Mutational analysis of an antibody Fv designed against Sulfobacillus THEM4

The target is the acyl-coenzyme A thioesterase THEM4 from Sulfobacillus, and the sequence shown may represent one domain of the protein. The site comprises a polar loop between two strands, a neighbouring strand surface of mixed hydrophobic and charged residues, and the end of a helix.

Target sequence: MDEWQNNPCFICGNQNDQGMHVHFTYLPQEHLVQAEVVVTESWQGFKGIVHGGIIAGLLDDAMWHILWNETHVVSMTADLRVRYRKPLYINTPLLVIGKLVESTRRLMRAQAFIEQNQEVMASSEGTFLPAKGLHE

Starting Fv: VH: QVQLVQSGAEVKKPGASVKVSCKAFGYDFIKFRIHWVRQAPGQGLEWVGWIFPRIGLTNYAQKFQGRVTMTRDTSISTAYMELSRLRSDDTAVYYCARIKALSPDSGGFAYWGQGTMVTVSS VL: DIQMTQSPSSVSASVGDRVTIACRASQSVRNYLNWYQQRPGKAPQLLIYAASNLHSGVPSRFSGSGSGTDFTLTINSLQPEDFATYYCQQNYYLPSTFGGGTKLEIK

Co-folded model of the target and the binder:
């Protein structure tokens, strides 16, 4: 829904002036979302390197967006596993991809990937549960 | 402009494998998934899956899971679909296809290869 | 899997006629519905995407309508090049599925 695109999220929220303003594009024919992002110095961990928590946030938000677009069920992260394969560099374009894995009435599963310079730098798997009372 | 060119027809025995190629022209190959769709003689269309050339990520219809493998070679802008343990009901024209654009409203397959006939017979 | 039912399976018509082809999904696919034209021996060509949007270069005599489970492709004032087979496709549920096709023949 449009109101989710305008929430105060520090990853994707349009109304968070201190946030990253990541724009996820839903590609329904392919059942995925993707976002092209340049992460600035404000989000670094070690000098020149994107903070691991920010990487987890990008991956989590990509998975949330694919599940929302595919199911229209508001959900919350129950389990998130992140594999950090190589450092992600600030001020360098990256691609975040969220992919649907499984959707049932009781739980939903997704995967996400971050690519930089044509290599997969981080990947994740997540389990999400419907959030009672958030979609009224 | 955008063009998808496929390899030639194949005749195979049951139990064999076939590998069909799809070479892309006229766009940035790694930005778009390559979809595969098949059509048995006199029948309708059936979606097989896609590959995302940028990272090699794939998505297969459950019916083909375990028998299909999609790969690519980005240096020559070519996607491949391999189908194993062939049976007579795999006889079909196999198409590669690409979506119209990278936007929510553009999910239709705007670009198609010419098709590759795969015949499986004893 | 979502079953897509097209009707009729074939239709005979004359140049200048108006033809309507129906497509029904077994569950709501919202507006995630595409239409394709396929001539004998050729690959399918996109006509309509997202239920009602004309693909670039498709003549305005083609139109699509509907949402949810019931969709219609309409061809006003048939031309000789319109005699082909037409397919609908849903892309809301995995796997994406196609209708069985409607063959449009010259009378």
């Amino acid at each position: 829904m449009d109101e989710w695109q305008n929430n105060p999220c520090f990853i994707c929220g349009n109304q968070n002036d201190q946030g990253m303003h990541v724009h996820f594009t839903y590609l329904p024919q392919e059942h995925l979302v993707q976002a092209e992002v340049v992460v600035t110095e404000s989000w670094q961990g070690f000098k020149g390197i994107v903070h691991g928590g920010i990487i987890a946030g990008l991956l989590d938000d990509a998975m949330w967006h694919i599940l929302w677009n595919e199911t229209h069920v508001v959900s919350m992260t129950a389990d998130l596993r992140v594999r950090y394969r190589k450092p992600l560099y600030i001020n360098t374009p990256l691609l975040v991809i969220g992919k649907l894995v499984e959707s049932t009435r009781r739980l939903m599963r997704a995967q996400a990937f971050i690519e930089q310079n044509q290599e997969v730098m981080a990947s994740s798997e997540g389990t999400f549960l419907p959030a009672k009372g958030l979609h009224e | 402009q955008v063009q998808l060119v496929q390899s030639g027809a194949e005749v195979k025995k049951p139990g064999a494998s076939v590998k069909v190629s799809c070479k892309a022209f006229g766009y940035d190959f790694i930005k778009f998934r390559i979809h595969w769709v098949r059509q048995a003689p006199g029948q309708g269309l059936e979606w097989v899956g896609w590959i995302f050339p940028r990272i090699g990520l794939t998505n297969y219809a459950q019916k083909f899971q375990g028998r299909v493998t999609m790969t690519r070679d980005t240096s020559i802008s070519t996607a491949y679909m391999e189908l194993s343990r062939l049976r007579s009901d795999d006889t079909a024209v196999y198409y590669c296809a690409r979506i119209k654009a990278l936007s929510p409203d553009s999910g239709g397959f705007a670009y198609w290869g010419q098709g590759t006939m795969v015949t499986v017979s004893s | 899997d979502i079953q897509m039912t097209q009707s009729p399976s074939s239709v005979s018509a004359s140049v200048g006629d108006r033809v309507t082809i129906a497509c029904r999904a077994s569950q709501s696919v919202r507006n995630y519905l595409n239409w394709y034209q396929q001539r004998p021996g050729k690959a399918p060509q996109l006509l309509i995407y997202a239920a009602s949007n004309l693909h670039s270069g498709v003549p305005s005599r083609f139109s699509g309508s509907g949402s949810g489970t019931d969709f219609t492709l309409t061809i006003n004032s048939l031309q000789p090049e319109d005699f082909a087979t037409y397919y609908c496709q849903q892309n809301y549920y995995l796997p994406s599925t196609f209708g069985g096709g409607t063959k449009l023949e010259i009378k």

All structures and effects described here come from computational modelling and, though plausible, have not been checked by experiment. Residues are numbered sequentially along each chain, rather than by an antibody scheme. Binder residues are labelled heavy or light, and unlabelled residues belong to the target.

In the starting design, CDR-H2 lies across the target's strand residues L95, I97, K99, F113, E115 and V120. Both antibody chains surround the target loop containing P28, Q29 and E30, and CDR-L1 reaches H72, just beyond the helix. Each variant is made from, and compared with, the current lead, which is initially the starting design.

Variant 1. Heavy R54N and heavy N59W both alter CDR-H2, where the arginine rests against L95 and forms a salt bridge with E115, and the asparagine contacts K99. The variant is predicted to bind far worse than the starting design and is set aside. It cannot be placed reliably on the target, so its contacts are unknown. A short, neutral asparagine cannot preserve the salt bridge, and tryptophan may crowd K99, but the two effects are not separated.

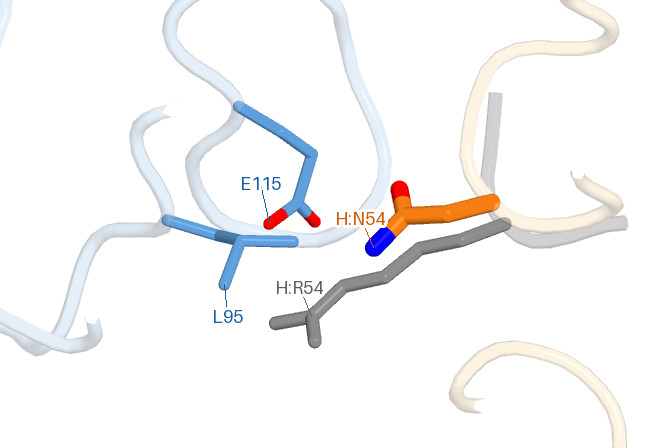
Heavy R54N is overlaid on the earlier pose beside target L95 and E115, with the old side chain gray, the new one orange and target residues blue. In every panel, a dashed line is a polar contact in that particular model; the text goes by what most predictions agree on, which may be fewer bonds.

Variant 2. Heavy R33A truncates a CDR-H1 arginine that lies against E30 and L32, forms a salt bridge with E30 and hydrogen-bonds to Q34. In silico, the variant outperforms the starting design, and it becomes the current lead. Alanine retains only the packing against E30. Elsewhere, heavy N59 leaves K99 and light N91 loses a hydrogen bond to Q29. These losses do not explain the gain, although burying a bulky, charged arginine here may cost more than its interactions repay.

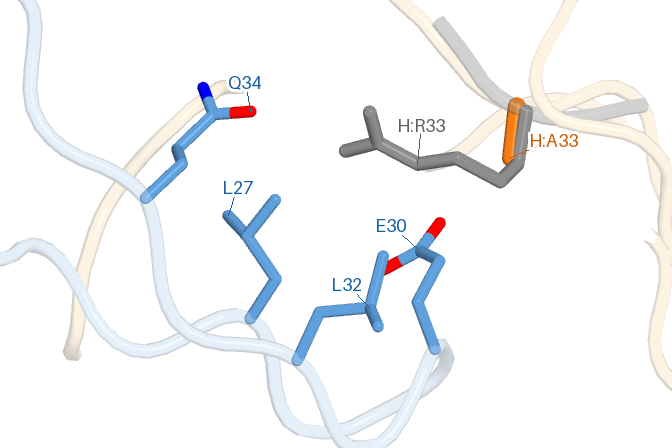
Heavy R33A is shown with target L27, E30, L32 and Q34.

Variant 3. Heavy I99H in CDR-H3 is paired with light R30L in CDR-L1. The isoleucine sits against Q29 and E30, while the arginine contacts H72 and hydrogen-bonds to it. This combination underperforms the current lead by a wide margin in silico and is dropped. No dependable bound structure emerges. A rigid, polar histidine may fit poorly against the loop, and a leucine side chain cannot replace the arginine's hydrogen bond; either could contribute.

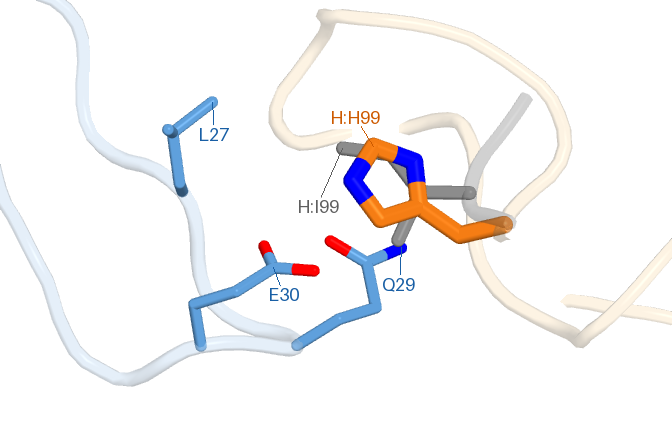
Heavy I99H is shown beside target L27, Q29 and E30.

Variant 4. Heavy S106Y places an aromatic ring at a CDR-H3 position where serine has no persistent contact with the target. Predicted binding is essentially unchanged, and the current lead is retained. Tyrosine also finds no stable partner, which suggests that its extra surface stays outside the interface.

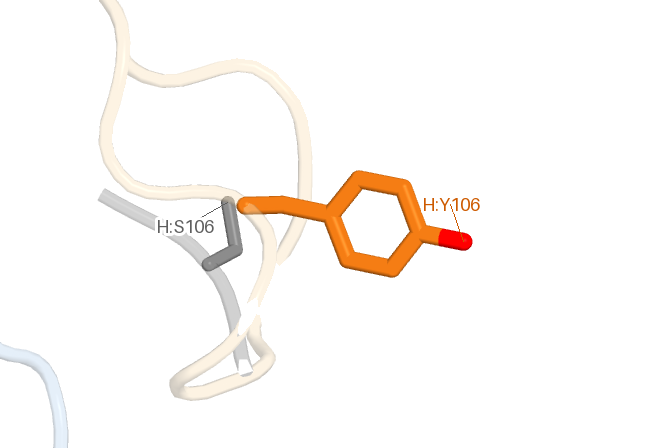
Heavy S106Y is shown, with no target residue near enough to draw.

Variant 5. Heavy W50L in CDR-H2 accompanies light Y93R in CDR-L3. The tryptophan covers E30 and L32 and hydrogen-bonds to the E30 backbone, whereas the tyrosine only grazes H31. Much worse binding is predicted, and neither mutation is kept. The variant's position on the target is uncertain. Losing the broad indole ring and its hydrogen-bond donor is a plausible cause, though the added light-chain charge may also matter.

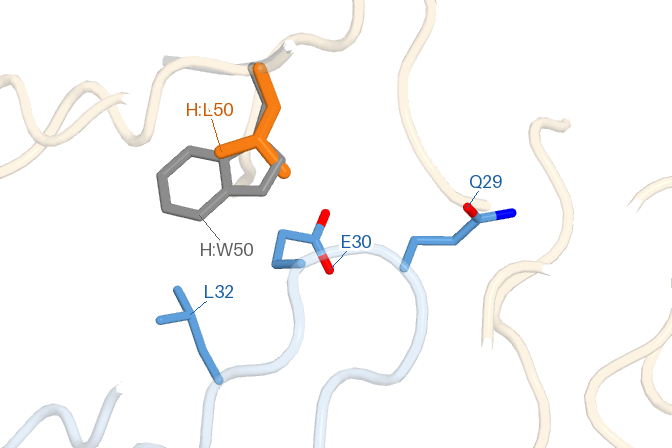
Heavy W50L is superimposed on the earlier pose with target Q29, E30 and L32.

Variant 6. Heavy I55M replaces the CDR-H2 isoleucine nestled among I97, F113, E115 and V120, and heavy L102T replaces the CDR-H3 leucine that meets L27. The pair greatly underperforms the current lead in silico and is discarded. The modelled complex is too uncertain to assign contacts. Methionine is hydrophobic but more flexible than isoleucine and differently shaped, while threonine is shorter and more polar than leucine, so nonpolar packing could suffer at either site.

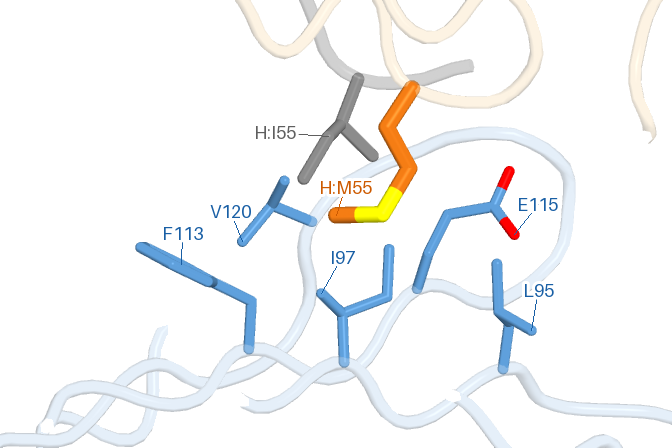
Heavy I55M is shown among target L95, I97, F113, E115 and V120.

Variant 7. Heavy H35N (CDR-H1), heavy F109Y (CDR-H3) and light N34D (CDR-L1) change the surroundings of Q29. The histidine contacts Q29 and E30 and hydrogen-bonds to the latter, the phenylalanine lies against Q29, and the asparagine brushes it. The variant is predicted to bind far worse, leaving the current lead in place. Heavy N35 keeps the bond to E30 but lacks the histidine's packing, while heavy Y109 and light D34 touch Q29 much as their predecessors do. Q29 also loses the hydrogen bonds that it makes in the current lead with light Q89 and the heavy G107 backbone. Together, the mutations probably disturb the fit around this glutamine.

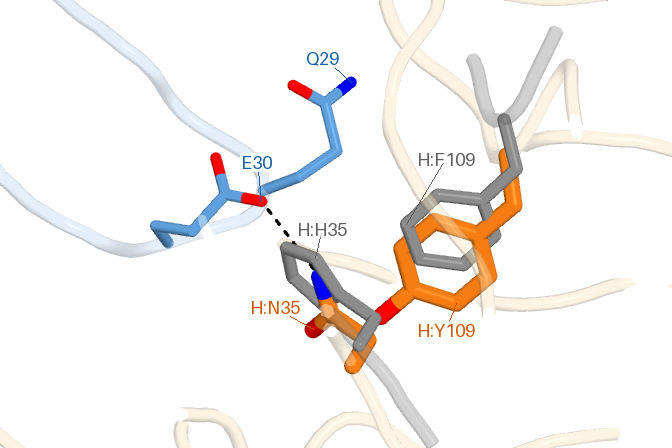
Heavy H35N and heavy F109Y are shown with target Q29 and E30.

Variant 8. Light N34Y enlarges a residue at the fringe of Q29, and light N91E replaces a CDR-L3 asparagine that contacts Q29 and hydrogen-bonds through its backbone to H31. The variant underperforms in silico and is not carried forward. The tyrosine remains marginal, and the glutamate both contacts and hydrogen-bonds to Q29, but the bonds from heavy G107 and light Q89 to Q29 disappear. The new bond may be a poor exchange for those, especially if it partly buries a charge.

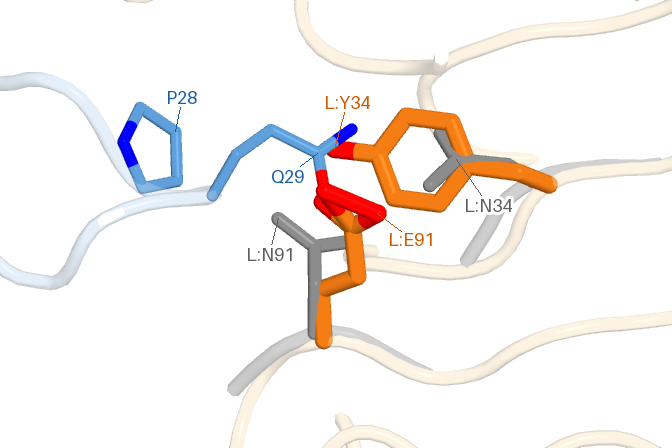
Light N91E and light N34Y are shown near target P28 and Q29.

Variant 9. Heavy I99T swaps the isoleucine against Q29 and E30 for a smaller, polar residue that is likewise β-branched. Binding is predicted to be worse, so isoleucine stays. Threonine contacts Q29 but no longer E30, and a regained hydrogen bond between light N91 and Q29 does not compensate. This single mutation suggests that the position benefits from enough nonpolar bulk to span both loop residues.

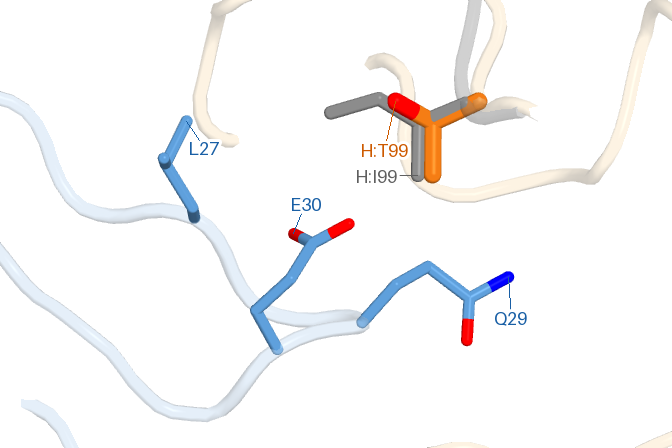
Heavy I99T is shown with target L27, Q29 and E30.

Variant 10. Heavy P104G and heavy G107N both fall in CDR-H3. The proline lightly touches T25, Y26 and P28, and the glycine backbone hydrogen-bonds to Q29. In silico this variant underperforms the current lead, which is kept. Heavy G104 still skims T25 and Y26, and heavy N107 preserves the backbone bond. Farther away, heavy I30 parts from Q118 and the heavy T58 backbone loses its hydrogen bond to K99. Because proline and glycine strongly influence backbone geometry, an altered CDR-H3 may shift how the Fv sits.

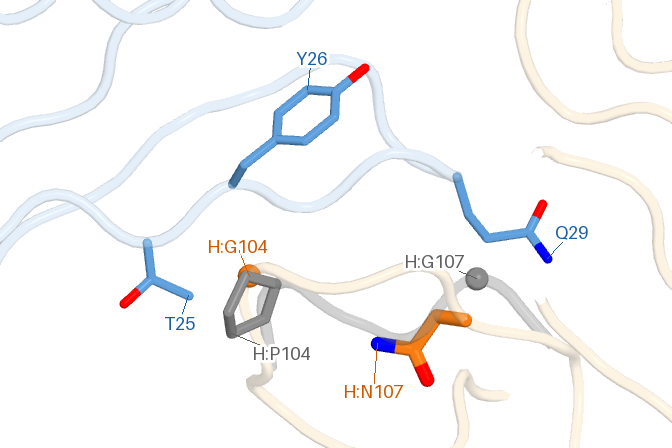
Heavy P104G and heavy G107N are shown alongside target T25, Y26 and Q29.

Variant 11. Heavy L57D introduces a carboxylate in CDR-H2, where leucine rests on K99 and F113. This mutation alone is predicted to make binding far worse, and it is rejected. No reliable binding orientation is obtained. Although aspartate could in principle pair with K99, the position more likely needs a hydrophobic group against the F113 ring and the aliphatic part of the lysine.

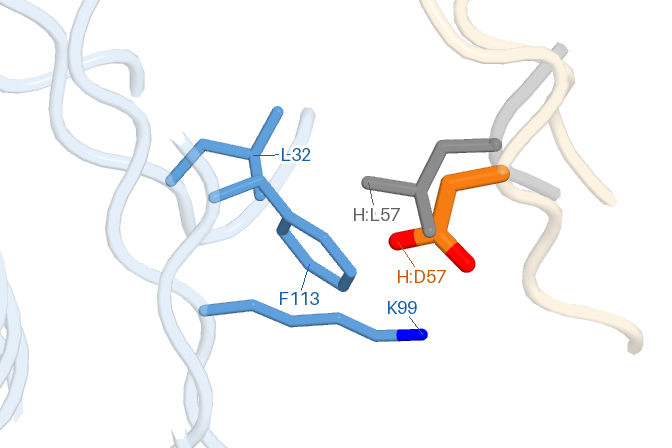
Heavy L57D is overlaid on the earlier pose with target L32, K99 and F113.

Variant 12. Heavy S106D adds a negative charge at the CDR-H3 serine that lacks a regular target partner. The variant is predicted to bind about as well as the current lead and is not adopted. Aspartate makes no lasting contact either. Tolerance of both tyrosine and aspartate is consistent with a side chain that faces solvent.

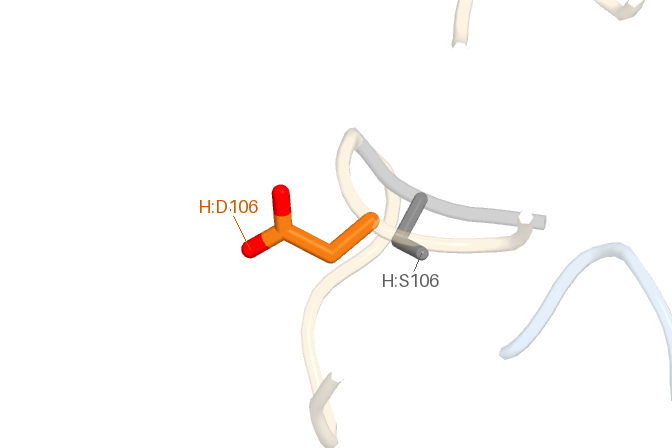
Heavy S106D is shown, with no target residue in drawing range.

Variant 13. Heavy F52A, heavy P104S and light Y92F are introduced together. The CDR-H2 phenylalanine covers L95 and I97, the proline grazes T25, Y26 and P28, and the CDR-L3 tyrosine hydrogen-bonds to the E70 backbone. The combination severely underperforms in silico and is abandoned. Its contacts cannot be modelled with confidence. Removing an aromatic ring from the hydrophobic patch, freeing the CDR-H3 backbone and deleting the tyrosine hydroxyl could each play a part.

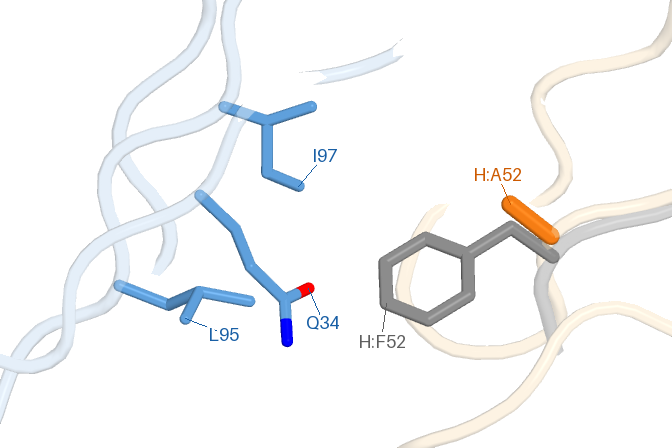
Heavy F52A is superimposed on the earlier pose beside target Q34, L95 and I97.

Variant 14. Light N91Y, light Y93S and light L94E all lie in CDR-L3. The asparagine contacts Q29 and bonds through its backbone to H31, which the tyrosine brushes and the leucine leans against. The variant is predicted to bind better and becomes the current lead, adding all three mutations to heavy R33A. Light Y91 preserves the asparagine's contacts and extends to P28, while light S93 and light E94 meet H31 much as before. Hydrogen bonds from heavy W50 to the E30 backbone and from the heavy T58 backbone to K99 are lost. Aromatic packing against proline is a plausible source of the gain, but no variant isolates it.

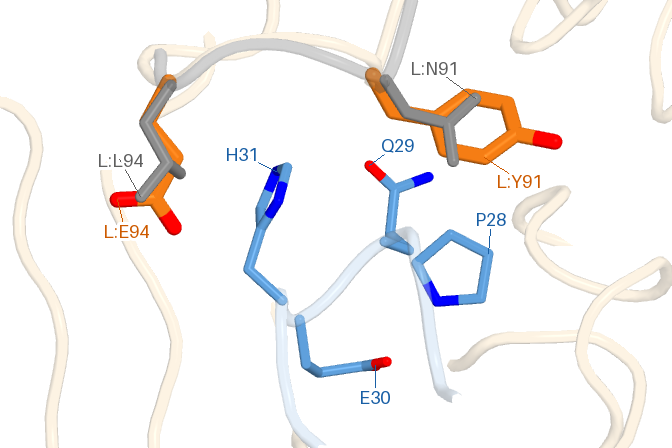
Light N91Y and light L94E are shown with target P28, Q29, E30 and H31.

Variant 15. Light Y92R is combined with light E94L, which restores the starting leucine. In the current lead, the tyrosine has only a glancing contact with H31, and the glutamate lies against that same histidine. The variant outperforms the current lead in silico, and both mutations are kept. Light R92 forms a salt bridge with E70 and hydrogen-bonds to its backbone, while light L94 maintains the H31 contact. Heavy W50 recovers its bond to the E30 backbone, and light R30 loses its bond to H72. The gain may reflect charge pairing at the helix, a better nonpolar partner for H31, or both.

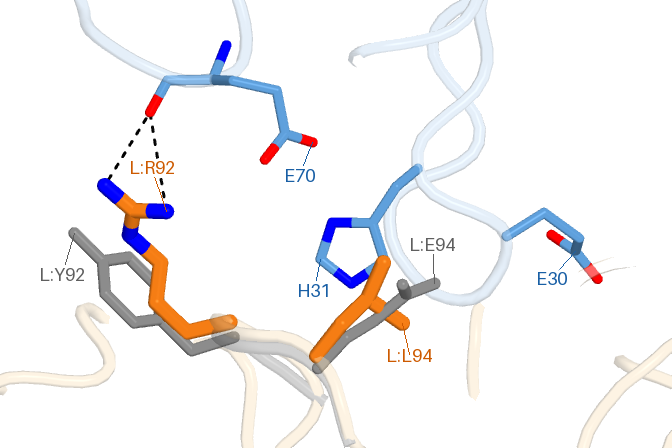
Light Y92R and light E94L are shown with target E30, H31 and E70.

Variant 15 ranks highest overall and is predicted to bind far better than the starting design, with a confidently modelled interface. It differs from the start by heavy R33A, light N91Y, light Y92R and light Y93S.

Final Fv: VH: QVQLVQSGAEVKKPGASVKVSCKAFGYDFIKFAIHWVRQAPGQGLEWVGWIFPRIGLTNYAQKFQGRVTMTRDTSISTAYMELSRLRSDDTAVYYCARIKALSPDSGGFAYWGQGTMVTVSS VL: DIQMTQSPSSVSASVGDRVTIACRASQSVRNYLNWYQQRPGKAPQLLIYAASNLHSGVPSRFSGSGSGTDFTLTINSLQPEDFATYYCQQYRSLPSTFGGGTKLEIK

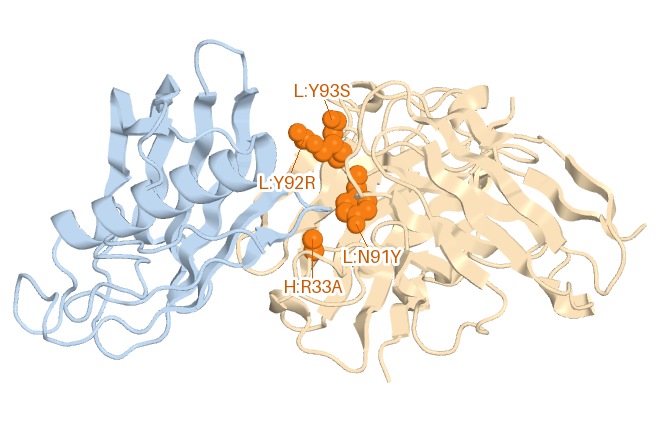
The final complex is shown with the target pale blue, the binder pale orange and side chains that differ from the start as orange spheres.

On the target's strands, the predictions favor hydrophobic cover from CDR-H2: aromatic heavy F52 over L95 and I97, branched heavy I55 among I97, F113 and V120, and heavy L57 against F113 and K99, with heavy R54 supplying a positive charge for E115. Of these, only heavy 57 is tested alone, and aspartate there is strongly disfavored.

Around the target loop, the predictions favor small alanine over arginine at heavy 33 and nonpolar isoleucine over threonine at heavy 99, each supported by a single mutation. The best design also keeps the rings of heavy H35, heavy W50 and heavy F109 around Q29 and E30, heavy L102 against L27, and the hydrogen bonds to Q29 from light Q89 and the heavy G107 backbone. Evidence from combined mutations points to an aromatic residue at light 91 against P28, a positive residue at light 92 facing E70, and leucine at light 94 beside H31.

Heavy 106 tolerates both substitutions tried, with no predicted benefit. The computed outcomes argue against shrinking the hydrophobic contacts or making them polar, displacing the hydrogen-bond partners of Q29, and replacing heavy P104 and heavy G107 together.